The target is Cystatin-11.

Target sequence: MARPQQGPRLLLAIVGALVALSYQTKKKSFIHVQELPVSDPFVVTTLDFVSKEFNKKSEDKYNFRIVRVLKAVQVLTNHLEYRLNLEMQRTVCPKAERNNCTFQEGELYKKIDCFFSVFAVPWFEKYKILTKNCTDG

Starting minibinder sequence: GVVFHLGASENTVNFAQKYVEPEPGYSYAVVLLTEEELEIYYVKSERDARRLVRDLRREYPDADFVVLRLQ

Predicted structure:
Amino acid sequence: MARPQQGPRLLLAIVGALVALSYQTKKKSFIHVQELPVSDPFVVTTLDFVSKEFNKKSEDKYNFRIVRVLKAVQVLTNHLEYRLNLEMQRTVCPKAERNNCTFQEGELYKKIDCFFSVFAVPWFEKYKILTKNCTDG
Amino acid sequence: GVVFHLGASENTVNFAQKYVEPEPGYSYAVVLLTEEELEIYYVKSERDARRLVRDLRREYPDADFVVLRLQ
């Protein structure tokens, strides 16, 4: 009984002891998906990034502002991804201006509905838009 | 609770406290925060947590860390 299993079990015990000498750590891997309020600090910083990046890449003359966050979903694995459904409207400000911008009316009025998927590393202020899909309202 | 943190902002520490779930058999968690990812390591003692942080800092010299006592 003990002898036939002694060789393989002893080898496994030796390997187990060597692993134990490496701090007996456990690395957790999981997927967590949660809808978050717009007041969440990392949602706030992600929205700021999206606003800046959208306007930087835009071919429009005017700056767009986010006027409503329809949904914000956090996907957490070994990194953060934010999935955002937004409404944005054209303002009176040039593209680079972000302060005190009221909205266009009349012929220059424009509203867009956008989806963004954003890879986020908020603790290093690094963000990347993975997907952008905007449609005219 | 937070035992200590290195480089992490208050918002990041609060995120780690909210996000990190207890793991049976482990009293501490080390949260590694790099430029690309977040990793969670569970350890059994504060001494092991401090050793792990030291070792991880050699591999990830610019990383932030949050060390949590779990209950």
């Amino acid at each position: 009984m003990a002898r036939p299993q002694q060789g393989p079990r002893l080898l496994l015990a030796i390997v187990g002891a060597l692993v134990a000498l490496s701090y007996q750590t456990k690395k957790k891997s999981f997927i967590h998906v949660q809808e978050l309020p717009v007041s969440d600090p990392f949602v706030v910083t992600t929205l700021d990034f999206v606003s800046k990046e959208f306007n930087k890449k835009s071919e429009d003359k005017y700056n767009f502002r986010i006027v409503r966050v329809l949904k914000a979903v956090q996907v957490l694995t070994n990194h953060l991804e934010y999935r955002l459904n937004l409404e944005m409207q054209r303002t009176v400000c040039p593209k680079a201006e972000r302060n005190n911008c009221t909205f266009q009316e009349g012929e220059l009025y424009k509203k867009i509905d956008c989806f963004f998927s954003v890879f986020a590393v908020p603790w290093f202020e690094k963000y990347k838009i993975l997907t952008k899909n905007c449609t005219d309202g | 609770g937070v035992v200590f943190h290195l480089g992490a902002s208050e918002n990041t520490v609060n995120f780690a406290q909210k996000y990190v779930e207890p793991e049976p058999g482990y009293s501490y968690a080390v949260v590694l925060l790099t430029e690309e990812e977040l990793e969670i390591y569970y350890v059994k003692s504060e001494r092991d947590a401090r050793r792990l942080v030291r070792d991880l800092r050699r591999e990830y010299p610019d990383a932030d860390f949050v060390v949590l006592r779990l209950q």

All structures here, and all verdicts on whether binding rises, falls or holds, are computed rather than measured.

## Variant 1: T34W

With T34W, computed binding goes down sharply from that of the starting design, our first reference. Thr34 sits in a binder loop and makes a backbone hydrogen bond to the target's Trp123. The variant cannot be placed reliably on the target, so its contacts are unknown, but a bulky indole may not fit where the loop comes so close.

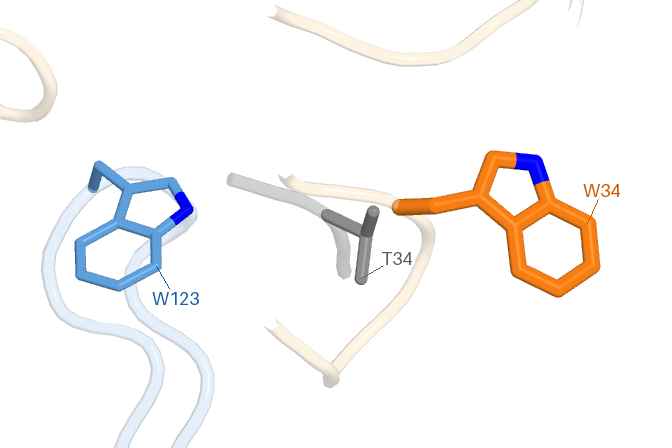
T34W beside target Trp123, with the old side chain in gray, the new one in orange and the target in blue. Here and below, any dashes link polar atoms that lie close in one sampled model; the text counts only contacts that most of the models share.

## Variant 2: E37G

E37G sends computed binding up by a wide margin. In the same binder loop, Glu37 lay against the target's Asn78 and hydrogen-bonded to it, whereas Gly37 makes a backbone hydrogen bond to target Trp123. Binder Phe15 also gains contact with that tryptophan, and binder Leu38 with the asparagine. Glycine's backbone freedom probably lets the loop and its neighbors settle better. This variant becomes the reference.

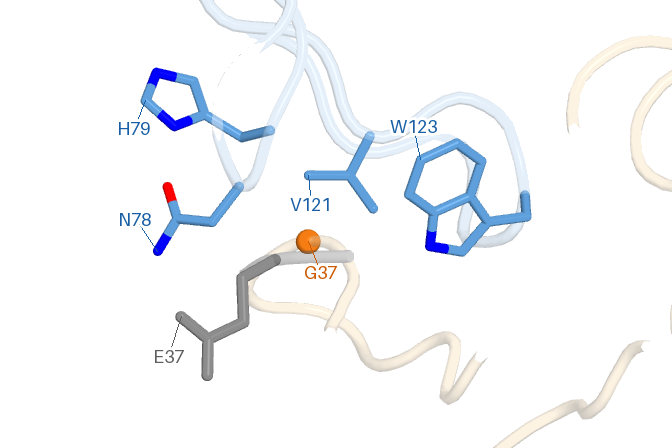
E37G with target Asn78, His79, Val121 and Trp123.

## Variant 3: L33M

Computed binding goes down with L33M, in the binder's second strand. Methionine still meets the target's Trp123, as leucine did, but binder Leu38 loses its packing with target Asn78, and binder Val43 with target Thr25. The branched, less flexible leucine may hold the two proteins in better alignment.

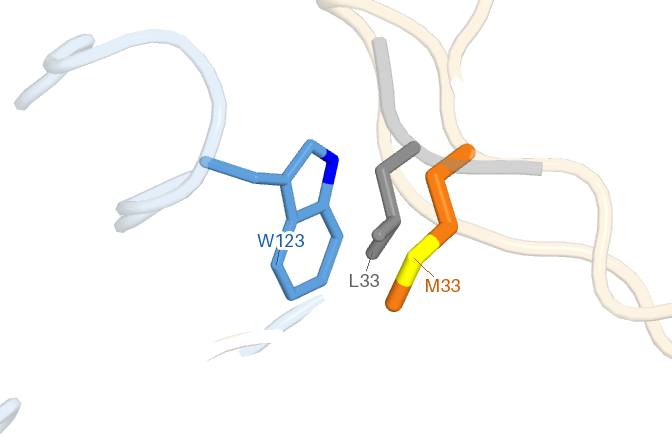
L33M next to target Trp123.

## Variant 4: K18S

The substitution K18S, in the binder's first helix, brings computed binding down steeply. Lys18 only grazes the target's Gln34, and the serine variant gives no dependable complex, so the contacts do not explain the loss. One possibility is that serine, a poorer helix former, destabilizes this helix.

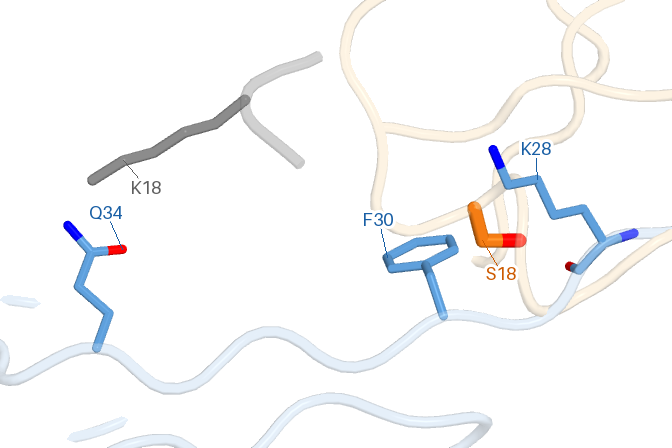
K18S overlaid on the reference pose, with target Lys28, Phe30 and Gln34.

## Variant 5: N11M

For N11M, computed binding drops far below the reference. Asn11, also in the binder's first helix, rests against Pro41 and Phe42 of a target helix. Methionine might seem a natural partner for those nonpolar rings, yet no trustworthy arrangement emerges. The site may have room only for a shorter side chain.

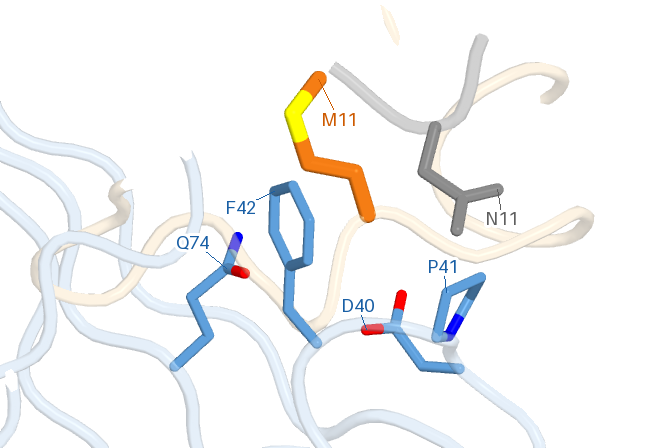
N11M superimposed on the reference pose, near target Asp40, Pro41, Phe42 and Gln74.

## Variant 6: I40P

I40P leaves computed binding about where it was. In the binder's third strand, Ile40 pairs backbone to backbone with the target's Lys28 and leans on its Phe30. Proline, which has no amide hydrogen, keeps neither contact and merely brushes target Lys26 and Lys27. The hydrogen bond from binder Lys44 to target Gln24 also goes. Such tolerance is surprising in a strand, and perhaps the pairing on either side compensates. The reference keeps isoleucine.

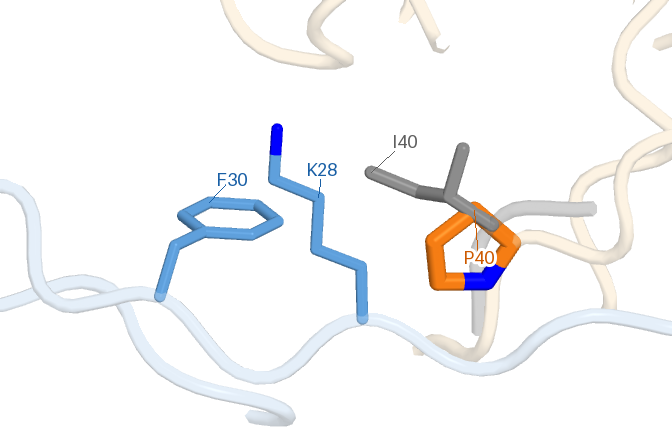
I40P opposite target Lys28 and Phe30.

## Variant 7: E21H

Computed binding holds steady with E21H, which is not carried forward. Glu21, in a binder loop, has only a glancing contact with the target's His32, and the new histidine finds no lasting partner. Binder Lys44 again loses its hydrogen bond to target Gln24 at no evident cost, suggesting that this bond contributes little.

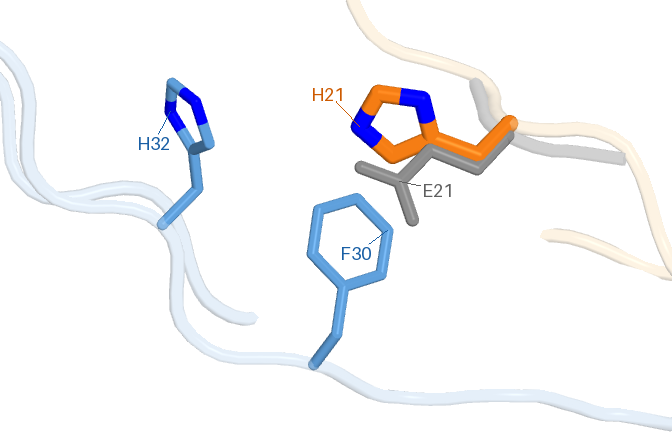
E21H with target Phe30 and His32.

## Variant 8: N11V and G37I

Together, N11V and G37I take computed binding down a long way. In the reference, binder Asn11 touches target Pro41 and Phe42, and binder Gly37 bonds through its backbone to target Trp123. The variant's placement is too uncertain to read. Both new residues are beta-branched, which could suit the helix poorly and restrict the loop, but their effects cannot be separated.

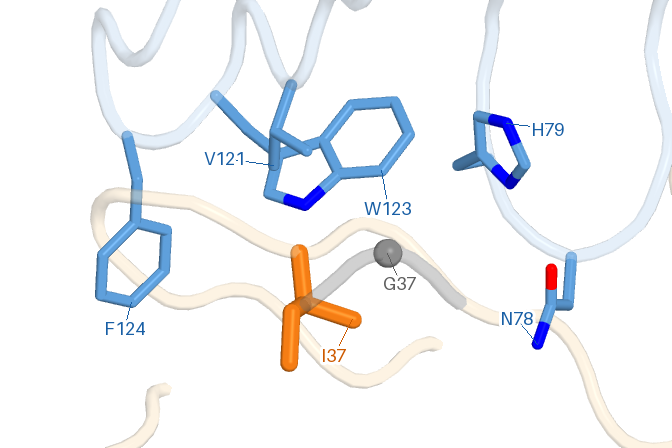
G37I laid onto the reference pose, among target Asn78, His79, Val121, Trp123 and Phe124.

## Variant 9: L52Y

L52Y makes no appreciable difference to computed binding. Leu52, in the binder's second helix, lies against the target's Tyr23. Tyrosine retains that contact, adds a backbone hydrogen bond with the same residue and reaches target Thr25. Extra contacts with this target loop apparently bring no net benefit, and leucine stays.

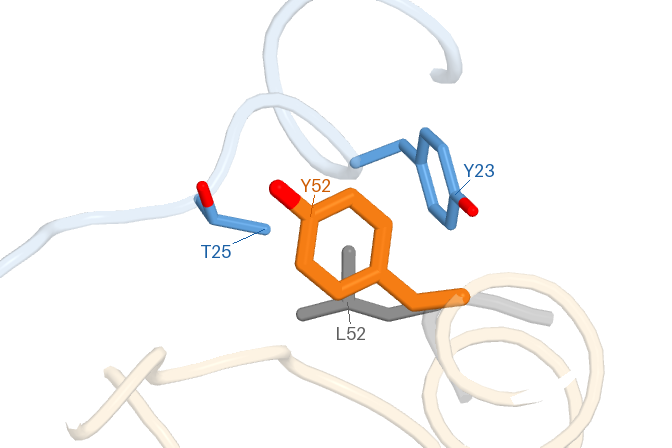
L52Y alongside target Tyr23 and Thr25.

## Variant 10: T12Y

Computed binding falls heavily with T12Y. From the binder's first helix, Thr12 touches the target's Trp123. Tyrosine does too, while also contacting target Phe42 and Pro122 and hydrogen-bonding to the proline's backbone. However, binder Leu38 no longer packs against target Asn78. The large ring may act as a wedge, gaining local contacts while disturbing the wider fit.

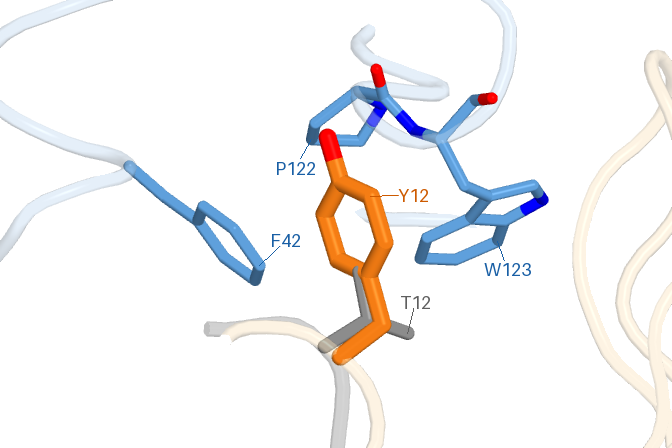
T12Y with target Phe42, Pro122 and Trp123.

## Variant 11: E36S

After E36S, computed binding is essentially unchanged. Glu36, in a binder loop, forms a salt bridge with the target's Lys126, while serine only skims target Asn78, His79, Phe119 and Val121. The ion pair seems dispensable, as is common where water competes for the charges. The reference stays as it is.

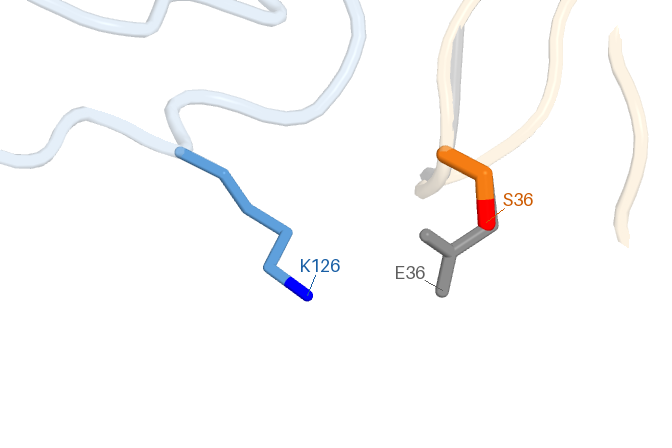
E36S near target Lys126.

## Variant 12: I40V

I40V keeps computed binding level and is not adopted. Valine, another beta-branched residue suited to strands, preserves both the backbone bond to the target's Lys28 and the contact with its Phe30. New packing of binder Tyr19 against target Gln74, and of binder Glu21 against target Phe30, brings no clear advantage.

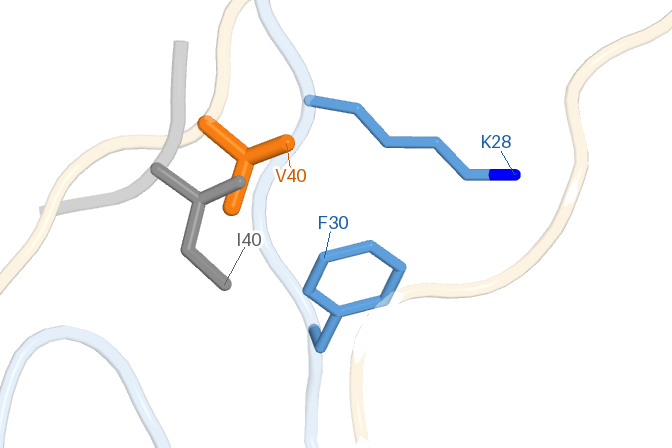
I40V facing target Lys28 and Phe30.

## Variant 13: F15V and E39I

Combining F15V with E39I drives computed binding far down. Phe15, on the binder's first helix, nestles among the target's Phe42, Leu76, Leu80 and Trp123. Glu39, on the binder's third strand, lies along target Lys27 and forms a salt bridge with it. No reliable complex is predicted for the variant. Valine would probably underfill the hydrophobic patch and isoleucine cannot make the ion pair, so either or both could be responsible.

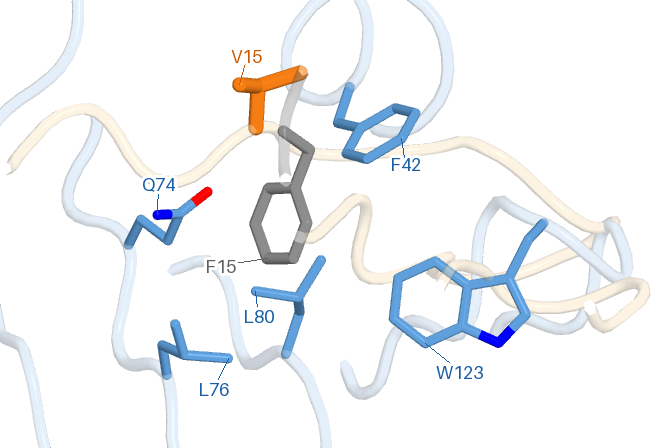
F15V overlaid on the reference pose, with target Phe42, Gln74, Leu76, Leu80 and Trp123.

## Variant 14: F15D and L52K

Computed binding goes down markedly when F15D accompanies L52K. Of the phenylalanine's hydrophobic partners, binder Asp15 keeps only target Phe42, and it brings a negative charge close to target Asp40. Binder Lys52 touches target Thr25 where leucine touched Tyr23.

Nearby, binder Tyr19 gains target Leu80 but loses a hydrogen bond to target Gln34, and binder Leu38 trades packing with target Asn78 for Leu76. A carboxylate in a greasy patch beside a like charge is the likelier cause, though neither substitution is tested alone.

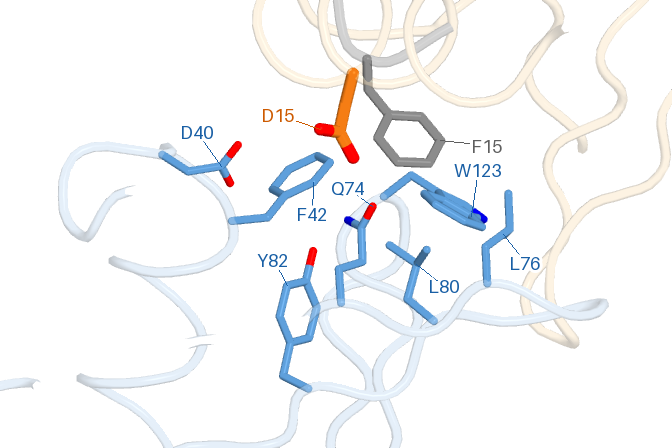
F15D among target residues including Asp40, Phe42, Leu76, Leu80 and Trp123.

## Variant 15: D62R

With D62R, computed binding goes up. This binder loop position makes only marginal contact with the target's Phe124, whether it holds aspartate or arginine. The one gain lies elsewhere, in a backbone hydrogen bond between binder Tyr42 and target Thr25. Local contacts do not account for the improvement, and the charge reversal may act indirectly. D62R joins E37G in the reference.

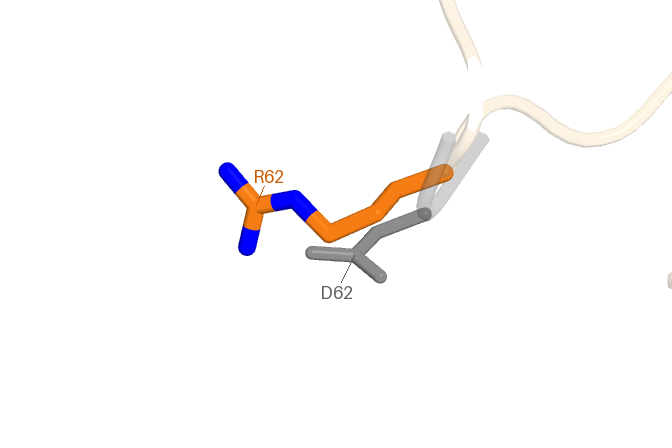
D62R, with no target residue near enough to be drawn.

## Variant 16: E59K

E59K has little effect on computed binding and is left behind. Neither glutamate nor lysine makes a persistent target contact from this spot in the binder's second helix. The backbone bond between binder Tyr42 and target Thr25 disappears, which argues against that bond being the source of the gain with D62R.

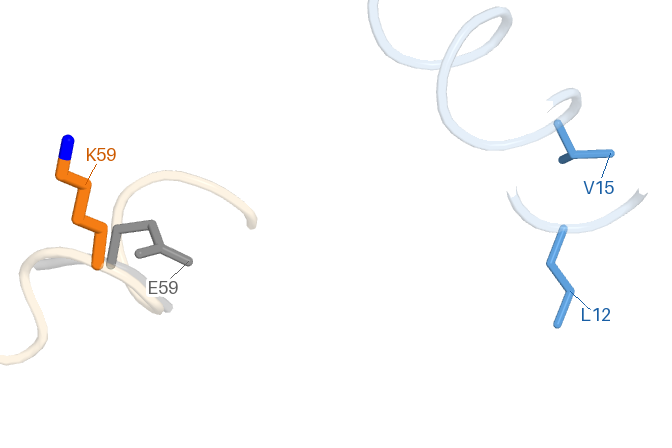
E59K with target Leu12 and Val15.

## Variant 17: E59S

Computed binding stays much the same with E59S, so the reference stands. Serine, like glutamate, has no stable partner on the target. Acidic, basic and small polar side chains all fare alike at binder position 59, as expected for a site outside the interface.

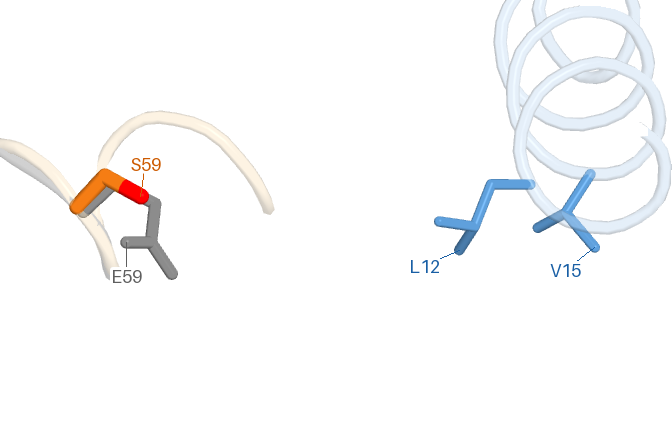
E59S with target Leu12 and Val15.

## Variant 18: E39D

Shortening the acid with E39D moves computed binding neither clearly up nor down. Binder Asp39 maintains both the packing and the salt bridge with the target's Lys27, whose flexible side chain presumably accommodates the missing methylene. Glutamate is retained.

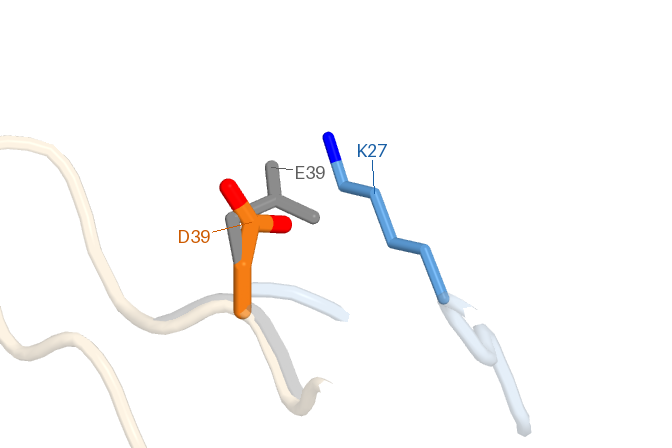
E39D beside target Lys27.

## Variant 19: Y19V and D64K

Y19V and D64K together bring computed binding up. In the binder's first helix, Tyr19 contacted the target's His32 and Leu76 and hydrogen-bonded to its Gln34; valine keeps only Leu76. In the binder's fourth strand, Asp64 scarcely reached target Trp123 and Phe124, whereas Lys64 hydrogen-bonds to the tryptophan's backbone and lies against the phenylalanine.

Binder Leu38 also gains target His79, while binder Phe15 loses target Leu76 and binder Gly37 gives up its bond to target Trp123. Lysine's long aliphatic stem and terminal amine plausibly suit this aromatic loop, but the credit belongs to the pair, and both are kept.

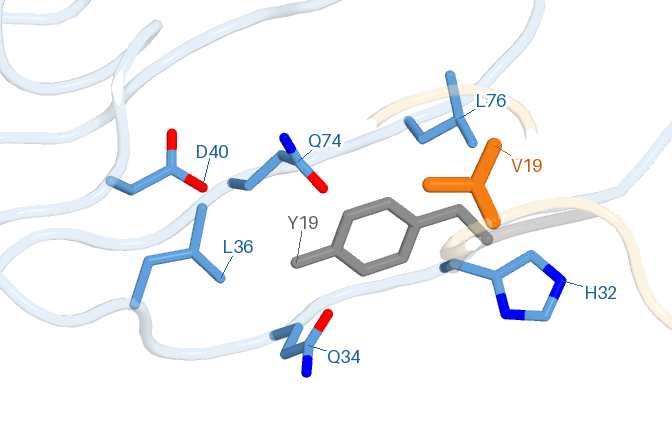
Y19V with target His32, Gln34, Leu36, Asp40, Gln74 and Leu76.

## The resulting design

The best design overall carries Y19V, E37G, D62R and D64K. Its computed binding is far above that of the start, and its interface is predicted with confidence.

Final sequence: GVVFHLGASENTVNFAQKVVEPEPGYSYAVVLLTEEGLEIYYVKSERDARRLVRDLRREYPRAKFVVLRLQ

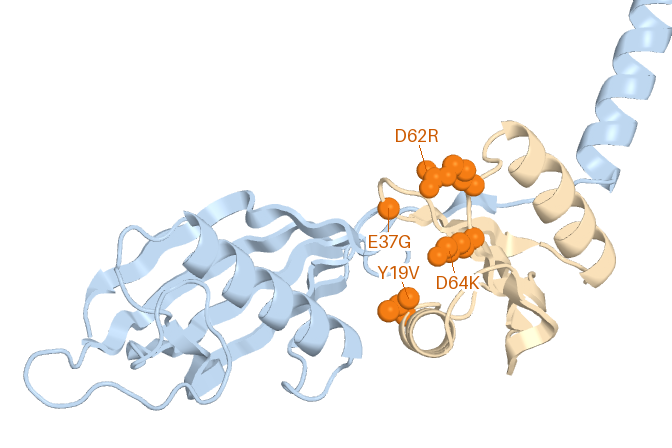
The whole final complex, with the target in pale blue, the binder in pale orange and side chains that differ from the start as orange spheres.

## What the predictions favor for Cystatin-11

The predictions favor a binder strand that runs along the target, with binder Leu38, Ile40 and Tyr42 pairing backbone to backbone with target Asn78, Lys28 and Lys26, respectively. Acids at binder positions 23 and 39 complement the target's Lys26, Lys27 and Lys28, and either glutamate or aspartate serves at 39. Binder position 40 accepts valine and even proline. The second helix covers target Tyr23 through binder Arg51, Asp55 and either leucine or tyrosine at 52.

Around the target's Phe42, Leu80 and Trp123, the preferences look tighter. The favored binder offers a large hydrophobic ring at 15, leucines at 33 and 38, compact Asn11, Thr12 and Thr34, and a flexible glycine at 37. It keeps Lys18 and adds Arg62, although direct contacts explain neither preference. It also combines Val19, against target Leu76, with Lys64, reaching target Trp123 and Phe124.

The changes to avoid, by these predictions, are large aromatics at binder positions 12 and 34, methionine at 11 or 33, and serine at 18. Shrinking or charging binder Phe15 and branching position 37 are also suspect, though that evidence comes only from paired substitutions. Binder positions 21, 36 and 59 tolerate the substitutions tried, with no predicted gain in binding.